Antibody variants against the calponin-homology domain of Hook

The surface covered by this antibody Fv is made of parts of two helices and the loop that follows the first of them. It offers a patch of leucines and aromatic rings, bordered by polar side chains and backbone groups available for hydrogen bonding. The target is the calponin-homology domain of protein Hook from Drosophila grimshawi.

Target sequence: NGMYYSLLEWFKTLNLNAPHANAEELADGVALAQALNQFAPESFSDSWLSKIKSSAAGSNWRLRMSNLKKVVEGVYEYYSDVLNYTLQHDFVKPDVQAIAEKCDLTELERLLQLVLGCA

Starting design: VH: QVQLQQSGPRLVRPSQTLSLTCAISGDSVSSSNSAWSWIRQSPSRGLEWLGRTMYKSKWYNDYAVSVKSRITVNPDTSRNQFTLQLNSVTPEDTALYYCARKHNRPNGTIILVRIYWGQGTLVTVSS VL: QSALTQPASVSGSPGQSITISCTGTSSNIGGGGGVNWYQQHPDKAPKVLLYEVNSENSGVSSRFSGSKSGNTASLTISGLQAEDQADYHCSSRTSNNGYVFGGGTKLTVL

Modelled complex:
Amino acid sequence: NGMYYSLLEWFKTLNLNAPHANAEELADGVALAQALNQFAPESFSDSWLSKIKSSAAGSNWRLRMSNLKKVVEGVYEYYSDVLNYTLQHDFVKPDVQAIAEKCDLTELERLLQLVLGCA
Amino acid sequence: QVQLQQSGPRLVRPSQTLSLTCAISGDSVSSSNSAWSWIRQSPSRGLEWLGRTMYKSKWYNDYAVSVKSRITVNPDTSRNQFTLQLNSVTPEDTALYYCARKHNRPNGTIILVRIYWGQGTLVTVSS
Amino acid sequence: QSALTQPASVSGSPGQSITISCTGTSSNIGGGGGVNWYQQHPDKAPKVLLYEVNSENSGVSSRFSGSKSGNTASLTISGLQAEDQADYHCSSRTSNNGYVFGGGTKLTVL
């Protein structure tokens, strides 16, 4: 998980309203969605961001997973529709359930890489 | 941003050599994150990949088996372009020819891929 | 006589899902070569949709997904829209570092 900590240190430098200092704080998807809104507000609009449940922290992990699904789907759509790029083979889509349920660092690393690609 | 501008003749006689040029702006032909290909399209054969040149510490060229004896793809770093030379053409070589750039954008351990295409050159091989 | 076999045409209604097949041999798809999928609208160059799909459910975009098993690859387009009406091409790397294409599939959105 060496790359995870480097990505986290980068992510911590972002000026976001939601807590974003550790895996538990990222696992509900709120800070990740806020970052995307800052990076590309025309694609990740305030309307899109309003669909992210900001009260998911400390709640049922399924609510956190729902947020993370929206984040992943938004990033894929941004890559294809705005950047005109596709992912090269063997990239494994992040297991958002593992992030939401267990704060899995390997899967969170995958998700942070996707978010970095939008920056 | 990156643009690929094709040039070359639109009519070539049988047995002659077809030569096309793809001028590159916004990237270098020697960029290690890009590969440079020629691809053609015809109603009878569909899309056909013809060959590729790319630079990874040295130049690598690969060619489709169907044309390997007749094709050369050459980079030209001084003019920032690459060329197609297809010898001994026949009417079956009549096609819309594209140059293409495959660009790899690394992002951590993931790689994003985009293919850029030239405008296309319709080449007719006819006497 | 394309190296990869695709159906000549497929059709579907808006909102439906469709699947386009691409069948090769042991010297390309069956030999572990990844499969690319391209969308081409009339009078335009192809656009890559999926790059080097090598397994089931890999290479996913928002509505385009791919899979590969044995000598056969598939592109699935879900939630069909009018703009999806186009030609679709598959390609695969060959054992000699080249590429081969399928003959193309015309998708009609009803």

Numbering is sequential along each chain and follows no antibody convention. Every structure and effect on binding here is computed, and none is measured.

In the starting design, the third heavy-chain binding loop, CDR-H3, lies along target Tyr85 to Gln88 and reaches the target helix bearing Gln113 to Gly117. The light chain sits alongside, mainly at target Thr86, Gln88 and His89. Each step ranks a variant against the working design, meaning the best one so far.

We begin with heavy-chain p.Val113Leu. The valine forms a backbone-to-backbone hydrogen bond with target Thr86 and rests against target Gln88. The edit is predicted to be strongly unfavorable for binding, so valine stays. The variant cannot be placed on the target with confidence, which leaves no new contacts to read. Valine branches at its beta carbon and favors an extended backbone, so leucine may support the pairing less well, or may simply be too long.

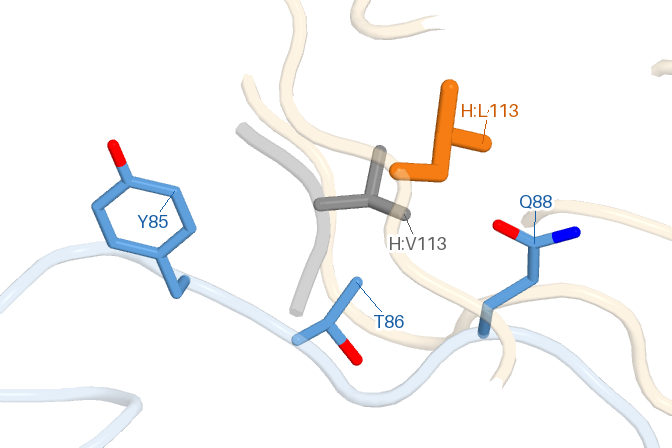
Heavy-chain p.Val113Leu is laid onto the earlier pose, with the old side chain gray, the new one orange, and target Tyr85, Thr86 and Gln88 blue. These views use one predicted model apiece and draw its polar contacts as dashes; some don't hold up in repeat predictions, and the text doesn't count them.

Heavy-chain p.Asn107Ile replaces a CDR-H3 asparagine that hydrogen-bonds to the backbone of target Gln113 and touches target Leu116. The likely effect is that binding gets much stronger, and this variant becomes the working design. Isoleucine lies against target Gln113, Leu116 and Gly117. The asparagine's hydrogen bond is gone, as is that between heavy-chain Tyr116 and target Tyr85. Covering this helix face with a nonpolar side chain probably outweighs both losses.

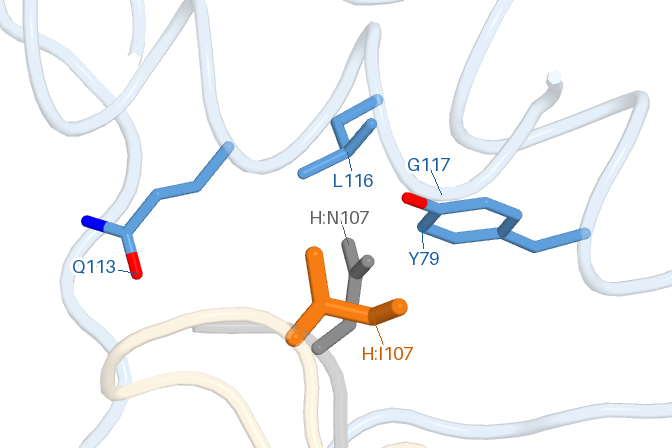
Heavy-chain p.Asn107Ile is shown with target Tyr79, Gln113, Leu116 and Gly117.

Nearby, heavy-chain p.Arg105Ile changes an arginine that leans on target Tyr85 and hydrogen-bonds to the backbone of target Gly117. This variant should bind far less avidly than the working design, and it is set aside. Isoleucine still touches the tyrosine, but its side chain cannot donate a hydrogen bond. The arginine's long polar reach to the end of the helix seems to be what is missing.

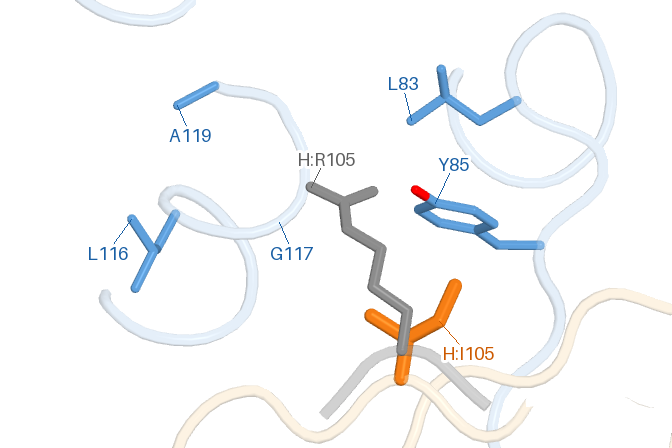
Heavy-chain p.Arg105Ile is shown with target Leu83, Tyr85 and Gly117.

The next step is heavy-chain p.Arg114Trp. This CDR-H3 arginine hydrogen-bonds to the backbone of target Leu83 and lies along target Asn84 and Tyr85. Our model suggests that the edit greatly hinders recognition, so arginine remains. The antibody adopts a different pose, in which tryptophan has no consistent partner on the target. A rigid ring probably cannot present a donor where the flexible arginine does.

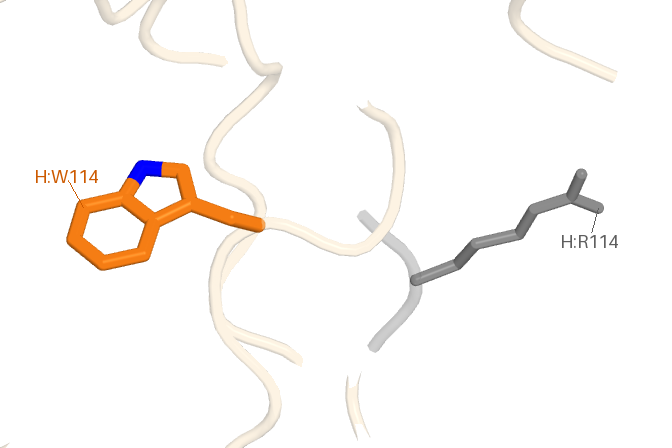
Heavy-chain p.Arg114Trp is shown with the old binder laid onto the new pose and no target residue near enough to draw.

Heavy-chain p.Arg105Ser returns to the arginine that spans target Tyr85 and Gly117. The edit is worth a look, because it is predicted to impair binding severely, and it is dropped. No reliable pose emerges. Serine is polar but presumably too short either to cover the tyrosine or to reach the glycine backbone.

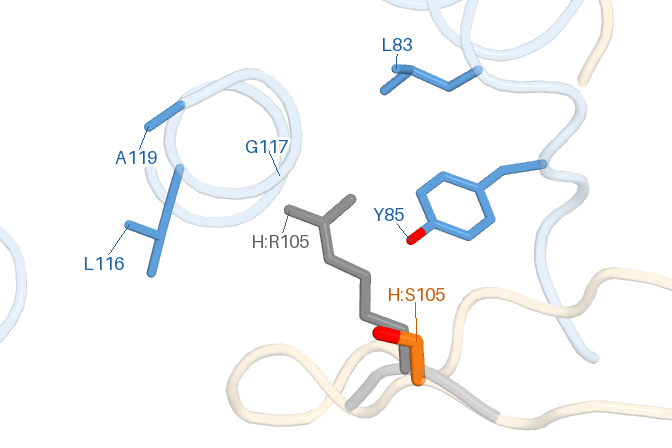
Heavy-chain p.Arg105Ser is shown with target Leu83, Tyr85 and Gly117.

Heavy-chain p.Ile111Asn alters a CDR-H3 residue that pairs its backbone with that of target Gln88 and also rests against it. The edit is computed to be about neutral for binding and is not kept. Asparagine preserves the pairing and trades the packing for a hydrogen bond to the same glutamine, while heavy-chain Ile110 loses a backbone hydrogen bond to target Gln113. The backbone may matter more here than the side chain.

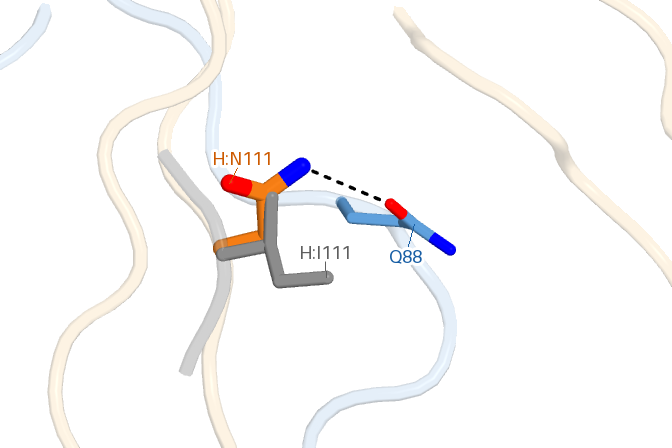
Heavy-chain p.Ile111Asn is shown with target Gln88.

In the framework, light-chain p.Tyr51Gln replaces a tyrosine that touches target Gln88 and, in the working design, pairs its backbone with target His89. Binding likely gets neither stronger nor weaker, and tyrosine stays. Glutamine contacts target Leu87 and Gln88 without that pairing. Heavy-chain Tyr116 regains its hydrogen bond to target Tyr85, while light-chain Leu49 loses its bond to target Thr86, so the changes may roughly cancel.

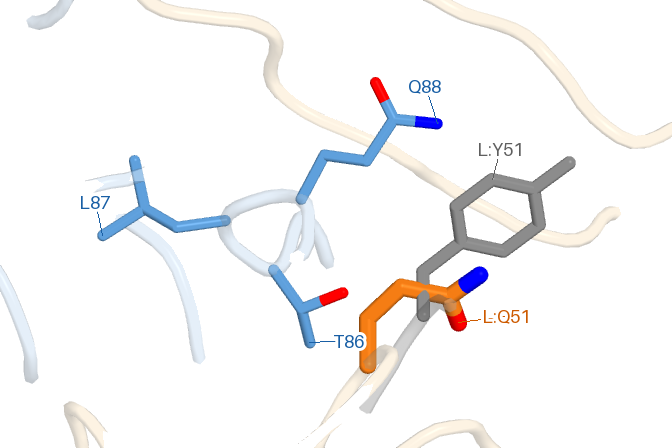
Light-chain p.Tyr51Gln is shown with target Thr86, Leu87 and Gln88.

Heavy-chain p.Gly108Ser adds a side chain where CDR-H3 only grazes target Met3 and Gln113. The variant should bind less avidly than the working design, so glycine is retained. Serine settles against target Gln113, a contact that does not explain the decline. Perhaps the loop needs backbone angles that glycine adopts more easily.

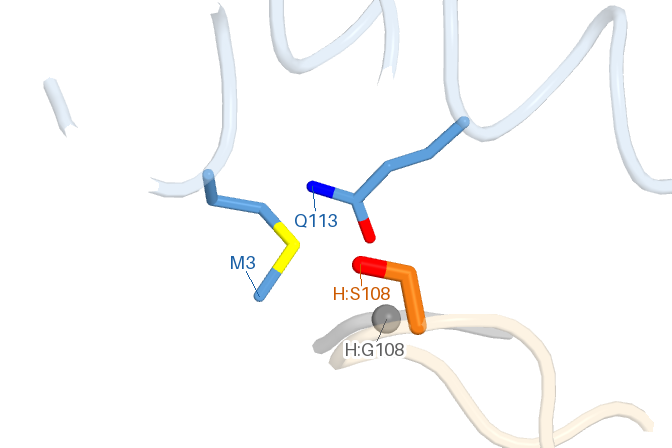
Heavy-chain p.Gly108Ser is shown with target Met3 and Gln113.

With heavy-chain p.Leu112Ile we come to a leucine nestled among target Tyr79, Tyr85 and Leu87. The prediction is that recognition suffers greatly, and the edit is discarded. The variant has no dependable placement on the target. Since these isomers share size and hydrophobicity, shape is the likely issue: branching nearer the backbone may spoil the fit among the rings.

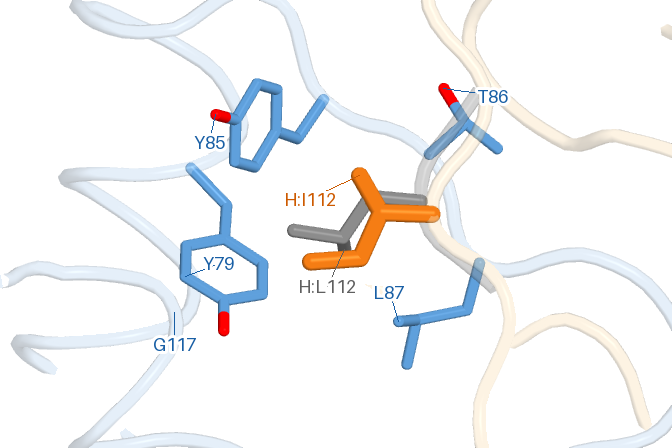
Heavy-chain p.Leu112Ile is shown with target Tyr79, Tyr85 and Leu87.

Heavy-chain p.Ile111Thr revisits the isoleucine paired with target Gln88. The edit deserves attention because it hardly moves predicted binding, and isoleucine stays. Threonine keeps both the backbone pairing and the packing, though heavy-chain Ile110 again loses its backbone bond to target Gln113. As with asparagine, an intact pairing plausibly explains the tolerance.

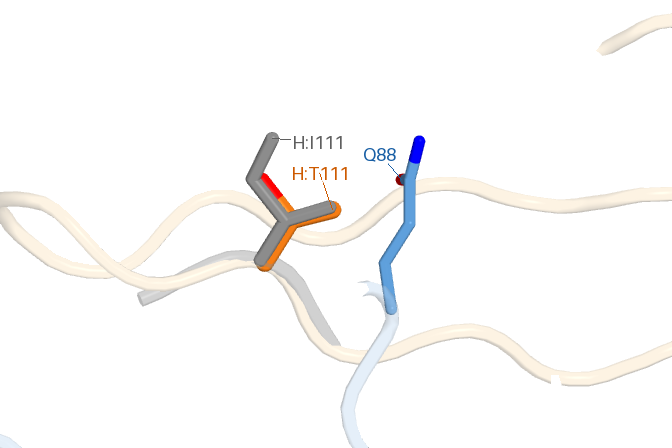
Heavy-chain p.Ile111Thr is shown with target Gln88.

In CDR-L2, light-chain p.Glu52His replaces a glutamate that hydrogen-bonds to target Gln88 and His89 and lies against the latter. The edit is expected to be roughly neutral for binding and is not adopted. The new histidine only rests on target Gln88. Light-chain Lys47 also loses a hydrogen bond to the backbone of target Ser80, while heavy-chain Arg105 gains packing against target Gly117. The contacts do not readily explain why the lost bonds cost so little.

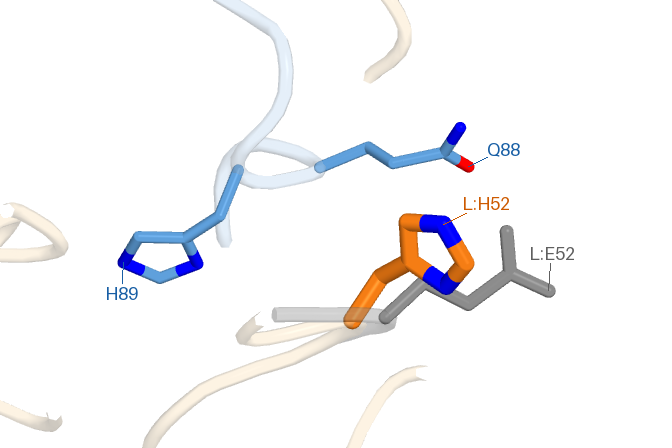
Light-chain p.Glu52His is shown with target Gln88 and His89.

Light-chain p.Gly34Tyr puts a ring on a CDR-L1 position that has no regular contact with the target. The likely effect is that binding gets stronger, and the edit joins heavy-chain Ile107 in the working design. Tyrosine both lies against target His89 and hydrogen-bonds to it, which probably accounts for the gain. Heavy-chain Val113 adds a backbone hydrogen bond to target Thr86, and light-chain Val60 meets target Tyr76, while light-chain Val48 and Leu49 give up contacts with target Thr86.

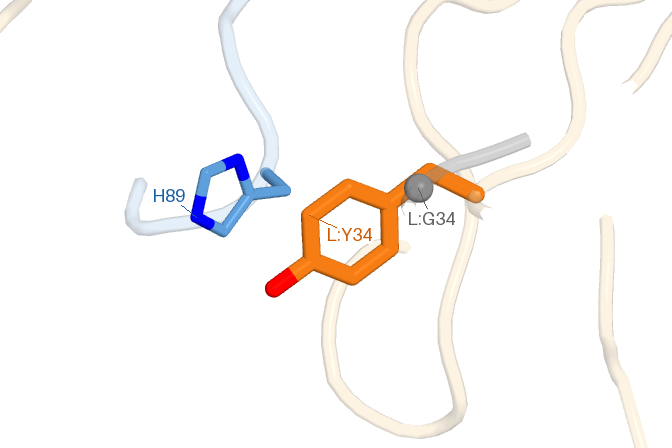
Light-chain p.Gly34Tyr is shown with target His89.

Light-chain p.Ser58Trp puts a ring on a CDR-L2 position that likewise lacks a regular target contact. This variant should bind less avidly than the working design, so serine stays. Tryptophan reaches target Leu87, Gln88 and His89, and light-chain Tyr51 now touches target Thr86. However, heavy-chain His103 loses its packing against target Tyr85, and heavy-chain Val113 loses its added bond to target Thr86. The bulky ring may gain its contacts at the expense of CDR-H3.

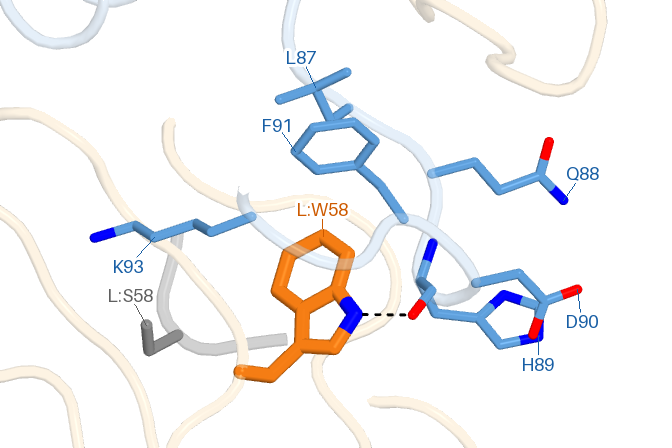
Light-chain p.Ser58Trp is shown with target Leu87, Gln88 and His89.

Heavy-chain p.Arg114Tyr changes the arginine that bonds to the backbone of target Leu83 and touches target Asn84 and Tyr85. Our model suggests that it sharply hinders recognition, and it is left out. As with tryptophan, the pose changes and the ring finds no lasting contact. Neither aromatic residue appears able to supply arginine's combination of reach, charge and hydrogen bonding.

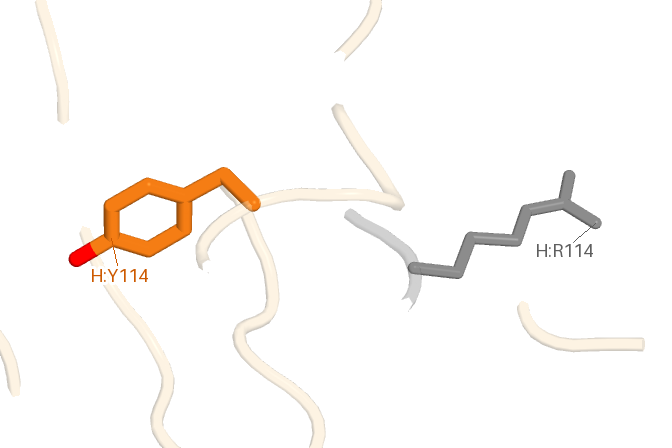
Heavy-chain p.Arg114Tyr is shown with the old binder laid onto the new pose and no target residue near enough to draw.

Light-chain p.Glu52Gln removes the charge from a glutamate that now touches and hydrogen-bonds to target His89. The edit is instructive because it is predicted to impair binding, so glutamate remains. Glutamine keeps those contacts and also bonds to that histidine's backbone, while light-chain Tyr51 meets target Thr86. Heavy-chain His103 trades packing for a hydrogen bond at target Tyr85, and heavy-chain Val113 loses its added bond. The local contacts do not explain the decline, but the lost charge or the CDR-H3 changes might.

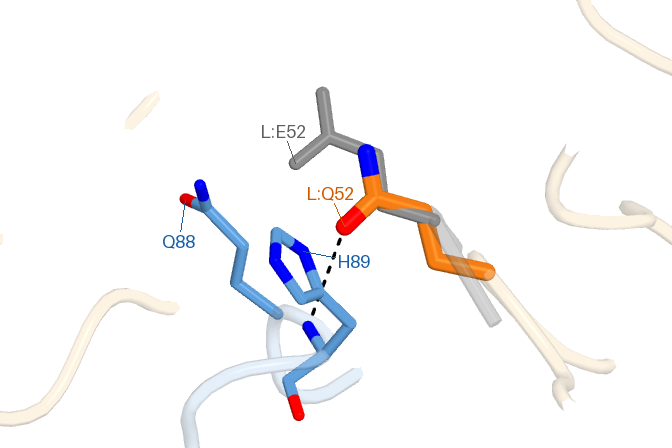
Light-chain p.Glu52Gln is shown with target Gln88 and His89.

Light-chain p.Glu52His now replaces the same glutamate, which shares target His89 with light-chain Tyr34. In this setting the edit is predicted to be unfavorable for binding, and it is not kept. The new histidine touches target Gln88 and His89 without hydrogen bonding. Heavy-chain His103 and Val113 change as in the previous step, and light-chain Val60 leaves target Tyr76. Because this edit is about neutral without light-chain Tyr34, the glutamate seems to matter more once that tyrosine is present.

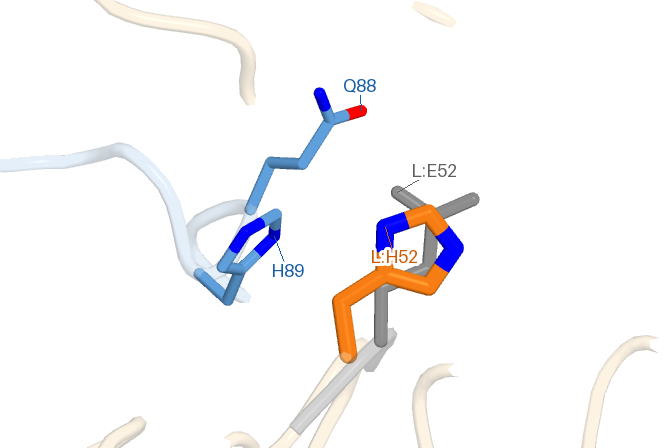
Light-chain p.Glu52His is shown with target Gln88 and His89.

The best design of the series carries heavy-chain p.Asn107Ile and light-chain p.Gly34Tyr. Its predicted binding is far better than that of the start, and its interface is modelled with confidence.

Final design: VH: QVQLQQSGPRLVRPSQTLSLTCAISGDSVSSSNSAWSWIRQSPSRGLEWLGRTMYKSKWYNDYAVSVKSRITVNPDTSRNQFTLQLNSVTPEDTALYYCARKHNRPIGTIILVRIYWGQGTLVTVSS VL: QSALTQPASVSGSPGQSITISCTGTSSNIGGGGYVNWYQQHPDKAPKVLLYEVNSENSGVSSRFSGSKSGNTASLTISGLQAEDQADYHCSSRTSNNGYVFGGGTKLTVL

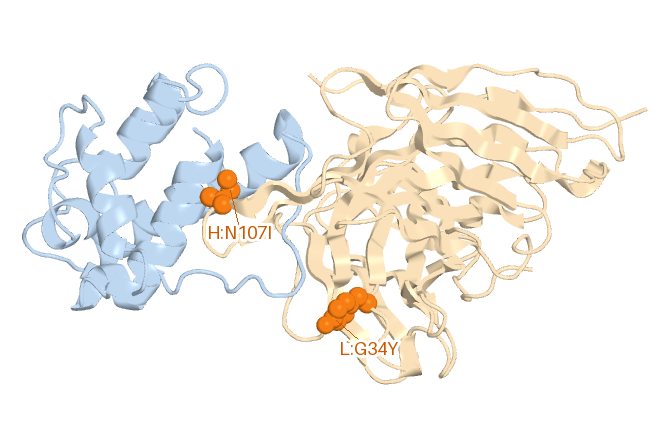
The final complex shows the target in pale blue and the binder in pale orange, with side chains that differ from the start as orange spheres.

The predictions favor a binder whose CDR-H3 carries the interface, pairing its backbone with target Thr86 and Gln88. They favor nonpolar side chains of the right shape: heavy-chain Ile107 on the helix around target Leu116, heavy-chain Leu112 among target Tyr79, Tyr85 and Leu87, and heavy-chain Val113 along the loop. Heavy-chain Arg105 and Arg114 are preferred where a long side chain can touch target Tyr85 and donate a hydrogen bond to target backbone. At target His89, the favored partners are light-chain Tyr34 and Glu52 together.

Heavy-chain position 111 and light-chain position 51 tolerate the polar replacements tried. The predictions argue against shortening heavy-chain Arg105, putting an aromatic ring at heavy-chain position 114, replacing heavy-chain Gly108 with serine, or placing tryptophan at light-chain position 58. Even seemingly conservative swaps at heavy-chain positions 112 and 113 carry a large predicted cost.